# Minibinder edits against a Flavobacteriaceae DUF2147 domain-containing protein

The target was a DUF2147 domain-containing protein from Flavobacteriaceae.

Target sequence: MKKIAVYLVLSAFVSVLFPQTKADKIIGEYWTETKEGKIEIFKKDNKYFGKIMWRKDARLDTENPDENLRDRSVIGVVFMKDFVFKKDKWVGGEVYSIENGGTYSGKMWLENNDDTLKMRGYLGLSLFGKTATFTRVE

Starting binder sequence: SEKIRALERALATFQRMLEDLHRGITLAKKKGLKDVDKALSERYERVKAAAAKTHAEYEEEVAKAQ

Computed backbone of the complex, before any changes:
Amino acid sequence: MKKIAVYLVLSAFVSVLFPQTKADKIIGEYWTETKEGKIEIFKKDNKYFGKIMWRKDARLDTENPDENLRDRSVIGVVFMKDFVFKKDKWVGGEVYSIENGGTYSGKMWLENNDDTLKMRGYLGLSLFGKTATFTRVE
Amino acid sequence: SEKIRALERALATFQRMLEDLHRGITLAKKKGLKDVDKALSERYERVKAAAAKTHAEYEEEVAKAQ
Repeated sequence: MKKIAVYLVLSAFVSVLFPQTKADKIIGEYWTETKEGKIEIFKKDNKYFGKIMWRKDARLDTENPDENLRDRSVIGVVFMKDFVFKKDKWVGGEVYSIENGGTYSGKMWLENNDDTLKMRGYLGLSLFGKTATFTRVE
Repeated sequence: SEKIRALERALATFQRMLEDLHRGITLAKKKGLKDVDKALSERYERVKAAAAKTHAEYEEEVAKAQ
């Protein structure tokens, strides 16, 4: 009986000690739509970032505007930066494209019981943007 | 309404301008052309501000039509 009571108390304290905020629901790993890539969303200094974790095909960051970065692998590149959580969305961030070397404004949100991540990249108004779809890694 | 359609056309024009400026800025950065980067970036910000103002007017007119 004492061991059961200790486990129940520890379980309750663990739950209280590590609450997940609504903003932190975005943290985790996600597959690209084709599942040929995987990204990680992480938090740093109260902002949210996205990093390329894996790709089926190796490639270098050849389109990067900084000549000194063009020989690096795209694996590990933080391509989503400085998103902040407001009204159920992650907004105000930037998205770097390894395909053309351009940087875009970005906004993200979750759908399908937090299993689907949508990221909209745009110039000026988000109305004219394009949306990428990611699915949470189990 | 004709005013709403005119605003939509203006927004589309601003979007094309932003896309063209963005391509120019990206290229200027790749070539290390700092003065060109700065000039295009300043123009980009002016067009972005004009687009935001026009979008606010568009939403106002749409609300009136409901």

All structures and binding effects here were computed, not measured, and should be read as predictions.

## Step 1: K29F

Lys29, on the binder's first helix, rested against the target's loop residue Pro65. The prediction was that if it became phenylalanine, the binder would bind far worse. The variant could not be placed reliably on the target, so no contacts explained the loss. The starting sequence remained the working design.

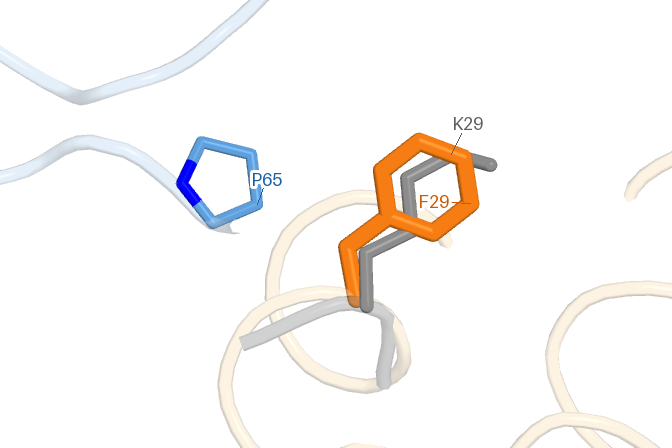
K29F beside Pro65, with the old side chain in gray, the new one in orange and the target in blue. Here and below, any dashes link polar atoms that lie close in one sampled model; the description keeps to bonds found in a majority of the models.

## Step 2: T26I

Thr26, on the first helix, only grazed target Asn100, Gly101 and Gly102. The modeled interaction benefited greatly from T26I. Isoleucine settled against Gly102. Glycine leaves its backbone exposed, and a larger nonpolar side chain probably covered that flat patch better. The edit was carried forward.

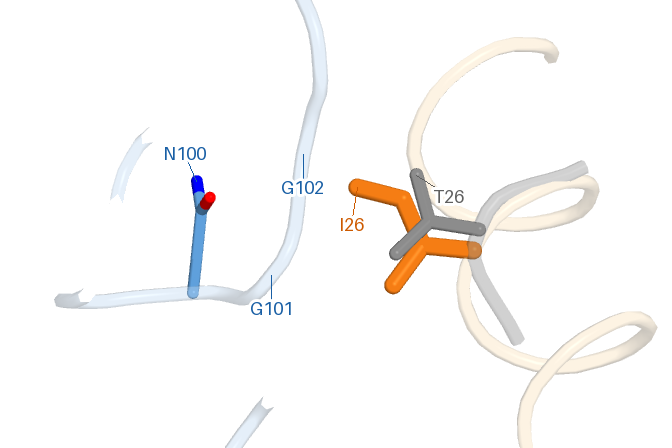
T26I with target Asn100, Gly101 and Gly102.

## Step 3: L18F and H55E

Leu18, on the first helix, brushed target Leu123 and Gly124, while His55, on the second, lay against Leu125 of the same target loop. With L18F and H55E introduced, predicted affinity rose.

Phe18 covered all three loop residues, and Glu55 stayed against Leu125. Binder Leu11 also reached Leu125, and binder Tyr44 formed a hydrogen bond to the Gly124 backbone. A broad aromatic ring plausibly suited this greasy loop, but the step did not separate the two edits. Both entered the working design.

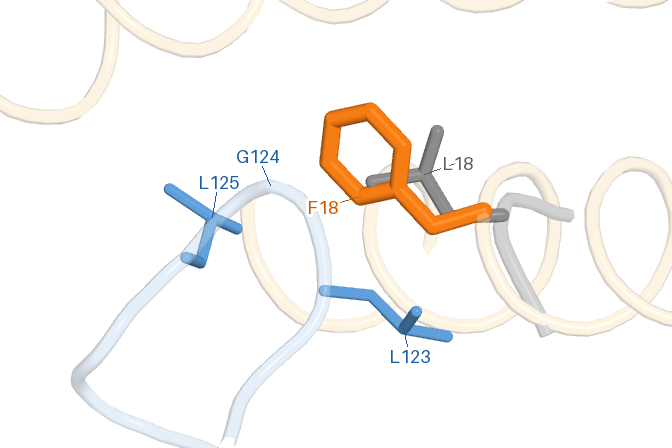
L18F with target Leu123, Gly124 and Leu125.

## Step 4: H22T

His22, on the first helix, touched target Gly102, Tyr104 and Leu123 and hydrogen-bonded to the Thr103 backbone. Set against the working design, the H22T variant was predicted to be a far weaker binder and was dropped.

Threonine kept only Leu123. Binder Ile26 gained target Gly101, but binder Lys30 lost its hydrogen bond to the target's Asn100 backbone. Threonine was probably too short to reach the strand carrying Thr103.

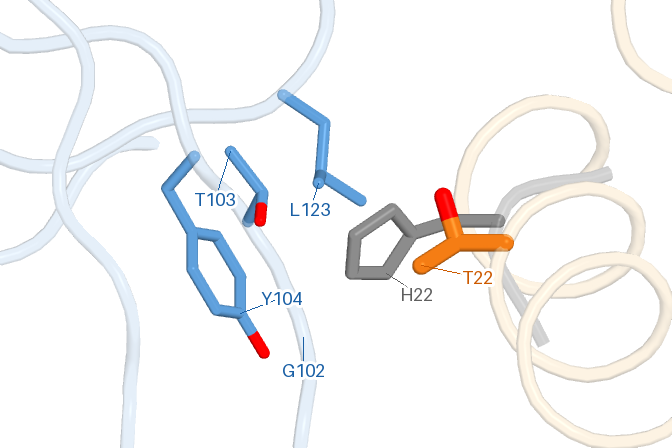
H22T with target Gly102, Thr103, Tyr104 and Leu123.

## Step 5: F18N

Binder Phe18 lay across target Leu123, Gly124 and Leu125. Following F18N, the binder was expected to bind less tightly, so Phe18 stayed.

Asparagine touched only Leu123, hydrogen-bonding to its backbone. Elsewhere in the binder, Lys48 met target Gly124 and Glu55 bonded to the target's Leu127 backbone, while Lys30 and Tyr44 lost their bonds to Asn100 and Gly124. The new polar contacts apparently could not replace the ring's nonpolar surface.

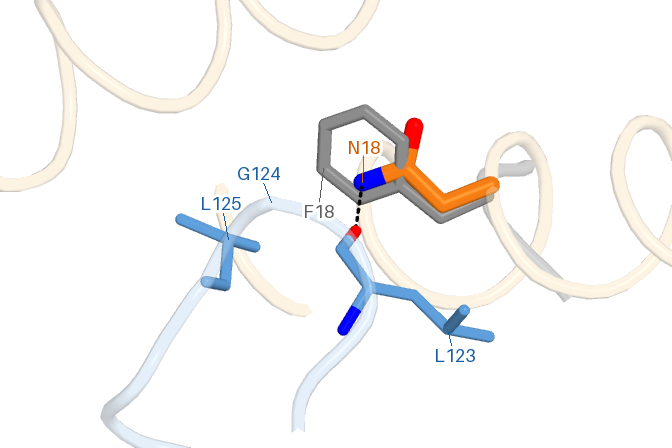
F18N with target Leu123, Gly124 and Leu125.

## Step 6: H22N

Binder His22 bridged the target's Gly102–Tyr104 strand and Leu123. Placing asparagine there greatly weakened computed binding, and the edit was discarded. Asn22 reached only Leu123, and binder Lys30 again lost its bond to target Asn100. Asparagine can mimic some of histidine's hydrogen bonding, but seemed to lack the ring's reach and shape.

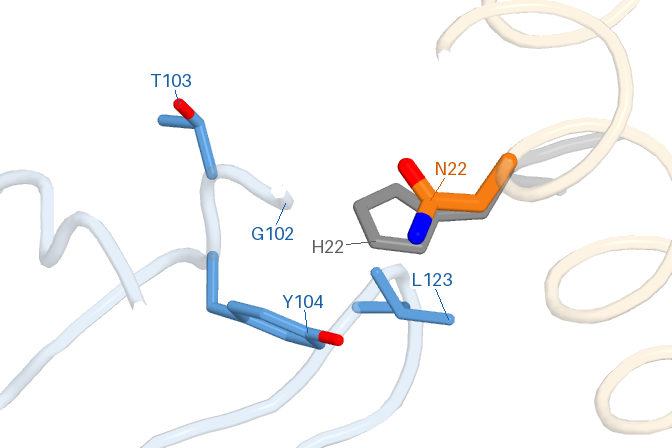
H22N with target Gly102, Thr103, Tyr104 and Leu123.

## Step 7: F18L and E55M

Binder Phe18 spanned target Leu123 to Leu125, and binder Glu55 touched Leu125. If F18L and E55M were made together, the binder was predicted to bind far worse. Neither was kept.

Leu18 held only Leu123, and binder Tyr44 lost its bond to Gly124, although Met55 added target Leu127 to its Leu125 contact. Reduced coverage of the loop was a plausible cause, but the methionine's share could not be separated.

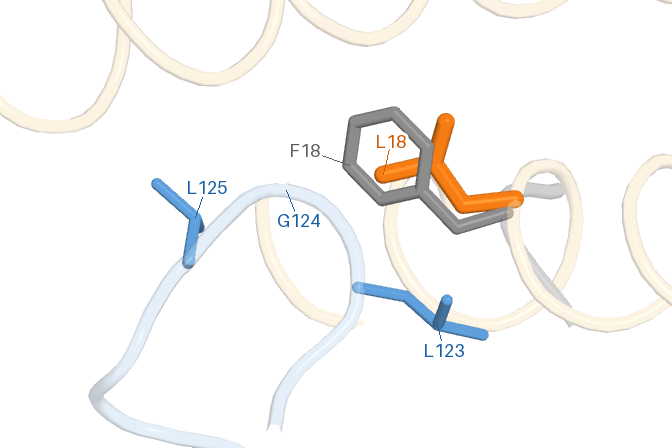
F18L with target Leu123, Gly124 and Leu125.

## Step 8: H22D

This edit put aspartate in place of binder His22, which sat against the target's Gly102–Tyr104 strand and Leu123. The modeled interaction suffered badly, and histidine was retained. Asp22 kept only Leu123, and the bond from binder Lys30 to target Asn100 disappeared. Short reach was again the likely problem, perhaps compounded by a charge beside a leucine.

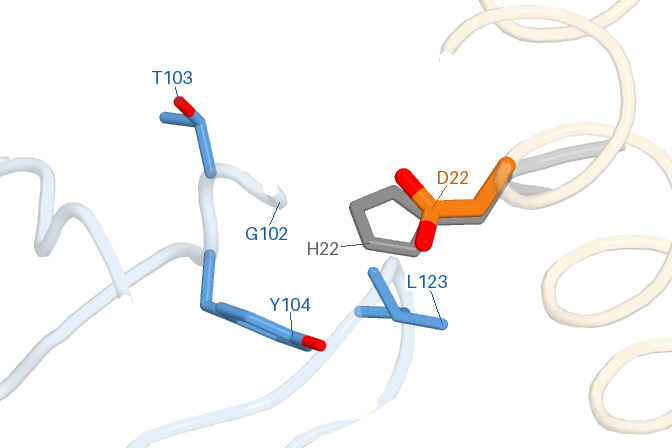
H22D with target Gly102, Thr103, Tyr104 and Leu123.

## Step 9: I26T

Binder Ile26 rested on target Gly102. With the original threonine restored, predicted affinity fell. Thr26 merely skimmed Asn100 to Gly102, and a contact regained between binder Glu19 and target Leu123 did not make up the difference. This supported the idea that nonpolar bulk helped here, and Ile26 stayed.

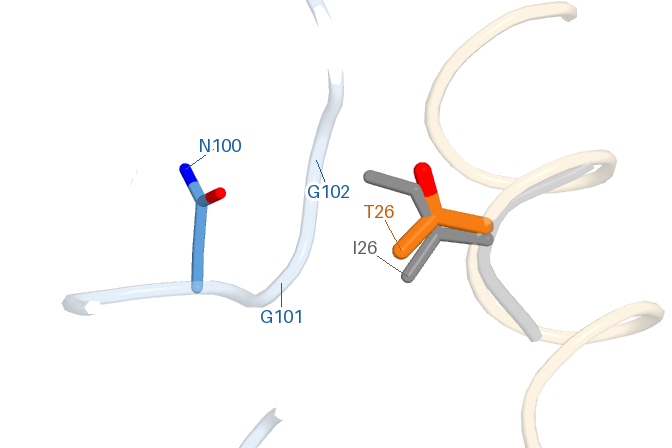
I26T with target Asn100, Gly101 and Gly102.

## Step 10: Q15K

Gln15, on the first helix, leaned on the target's loop residue Phe128. Compared with the working design, the Q15K variant was a stronger predicted binder and replaced it.

Lys15 kept the Phe128 contact, binder Phe14 and Phe18 joined it there, and binder Lys48 reached target Gly124. Binder Leu11 and Phe18 let go of target Leu125. Binder Lys30 lost its bond to target Asn100, suggesting that this bond was dispensable. The gain may have come from aromatic rings gathering around Phe128, since the new charge formed no salt bridge.

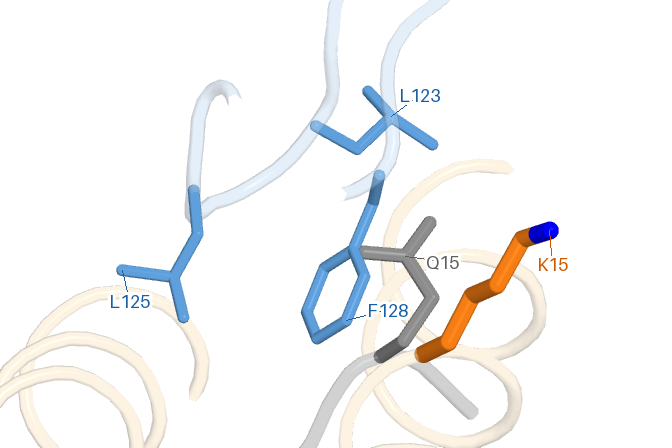
Q15K with target Leu123, Leu125 and Phe128.

## Step 11: H22Y

Binder His22 still contacted target Gly102, Tyr104, Leu123 and the Thr103 backbone. Following H22Y, the binder was expected to bind much less tightly, and the edit was set aside.

Tyrosine preserved all those contacts, including the hydrogen bond, so they did not explain the result. However, binder Phe18 lost target Leu123, and binder Lys30 no longer pressed against target Glu63. The larger ring may have displaced its neighbors.

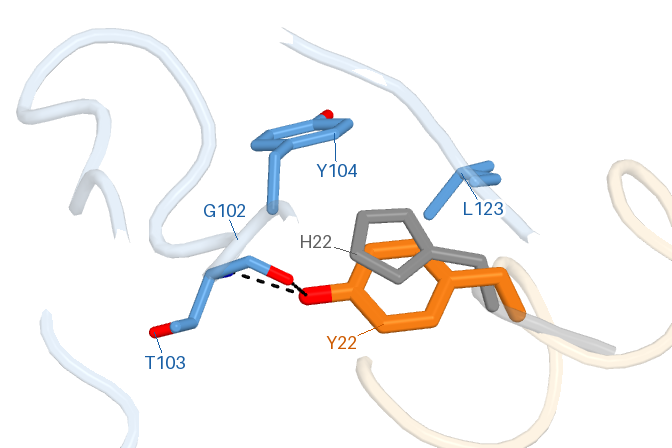
H22Y with target Gly102, Thr103, Tyr104 and Leu123.

## Step 12: A52E and E55G

On the second helix, Ala52 scarcely reached target Leu125, while Glu55 lay against it. A52E with E55G left predicted binding about as it was. Glu52 took up the Leu125 contact that Gly55 largely gave up, so the edits may have offset each other. The working design was unchanged.

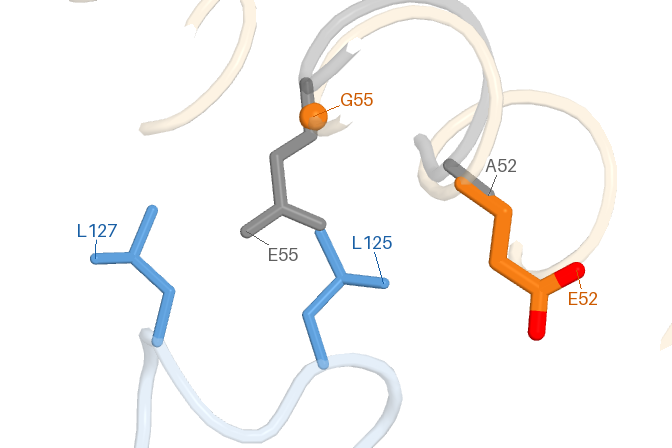
E55G and A52E with target Leu125 and Leu127.

## Step 13: A51K

Ala51, on the second helix, nestled against target Leu125. If it became lysine, the binder was predicted to bind far worse. No dependable bound arrangement emerged, so crowding by the long, charged side chain was only a possible explanation. Ala51 stayed.

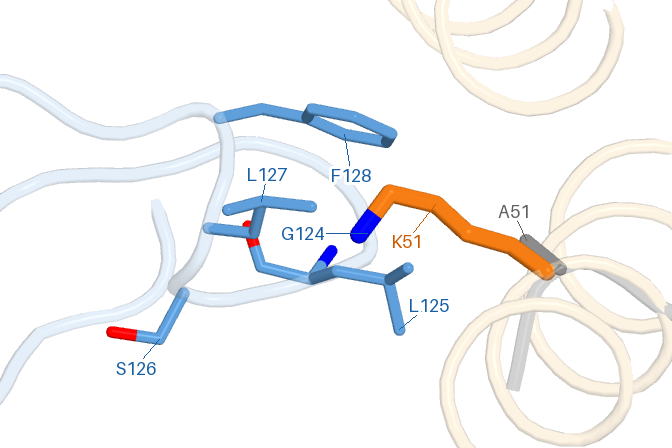
A51K laid onto the earlier design's pose, with target Gly124, Leu125, Ser126, Leu127 and Phe128.

## Step 14: K48R

Lys48, on the second helix, touched target Gly124. With K48R introduced, computed affinity held roughly steady. Arginine made the same contact, suggesting that either long, basic side chain could serve. The working design kept lysine.

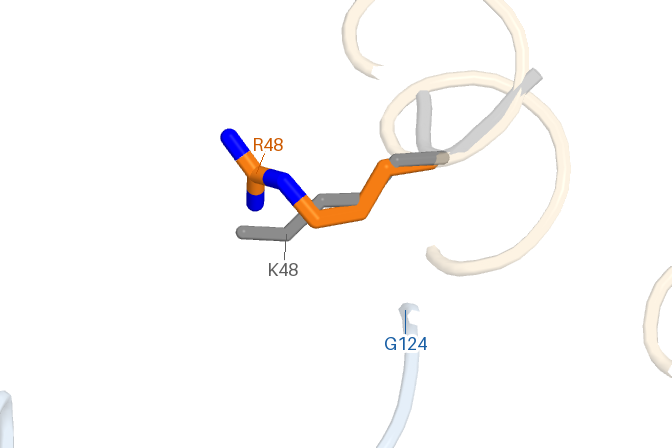
K48R with target Gly124.

## Step 15: A51M

This edit swapped binder Ala51, next to target Leu125, for methionine. Against the working design, the variant was modeled as a much weaker binder and was not adopted. Its position on the target was uncertain. Because methionine is uncharged yet fared like lysine, size seemed a likelier obstacle than charge.

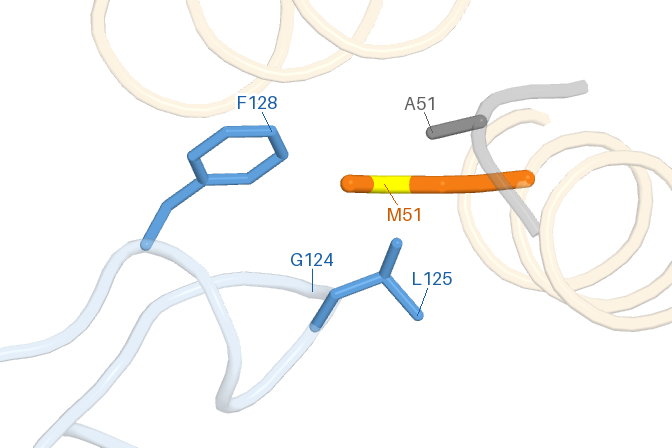
A51M with target Gly124, Leu125 and Phe128.

## Step 16: F18I

Binder Phe18 now contacted target Leu123, Gly124 and Phe128. Following F18I, the binder was predicted to hold the target less tightly. Isoleucine kept Leu123 and Phe128 but lost Gly124, while binder Ala51 gained Phe128. A branched side chain probably covered the loop less well than a flat ring, and Phe18 stayed.

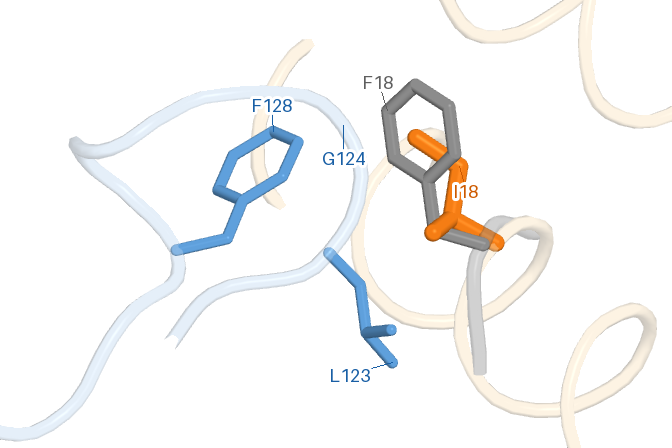
F18I with target Leu123, Gly124 and Phe128.

## Final design: Q15K, L18F, T26I and H55E

The best design was the one reached in step 10. It was predicted to bind far better than the start, and its interface was modeled with confidence.

Final binder sequence: SEKIRALERALATFKRMFEDLHRGIILAKKKGLKDVDKALSERYERVKAAAAKTEAEYEEEVAKAQ

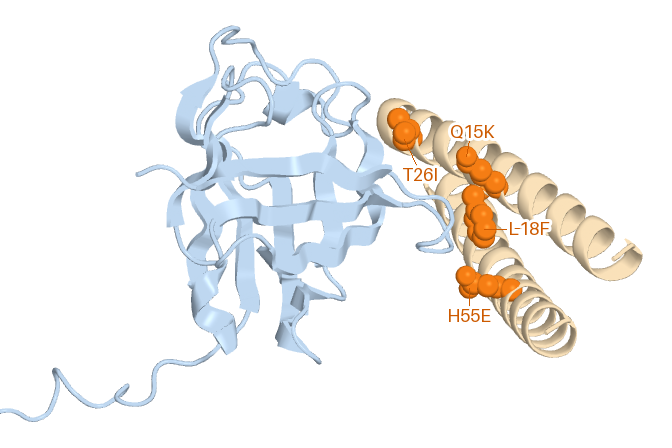
The whole final complex, with the target in pale blue, the binder in pale orange and the side chains that differ from the start as orange spheres.

## What the predictions favored

Along the target's Gly101–Tyr104 strand, the predictions favored nonpolar isoleucine over threonine at binder position 26, and histidine at 22. Shorter residues at 22 lost the strand, and tyrosine appeared too large.

At the target's hydrophobic Leu123–Phe128 loop, they favored aromatic Phe18 over asparagine or isoleucine, and lysine over glutamine at 15, with binder Leu11 and Phe14 also surrounding target Phe128. From the second helix, Tyr44 bonded to the loop's backbone and small Ala51 sat against target Leu125. There was more freedom at 48, which accepted lysine or arginine, and in the glutamate touching Leu125, which could move from 55 to 52.

At the other end of the interface, binder Lys29 and Lys30 met target Pro65, and Lys30 formed a salt bridge with target Glu63. The single edits most disfavored were replacing His22, enlarging Ala51 and putting phenylalanine at 29.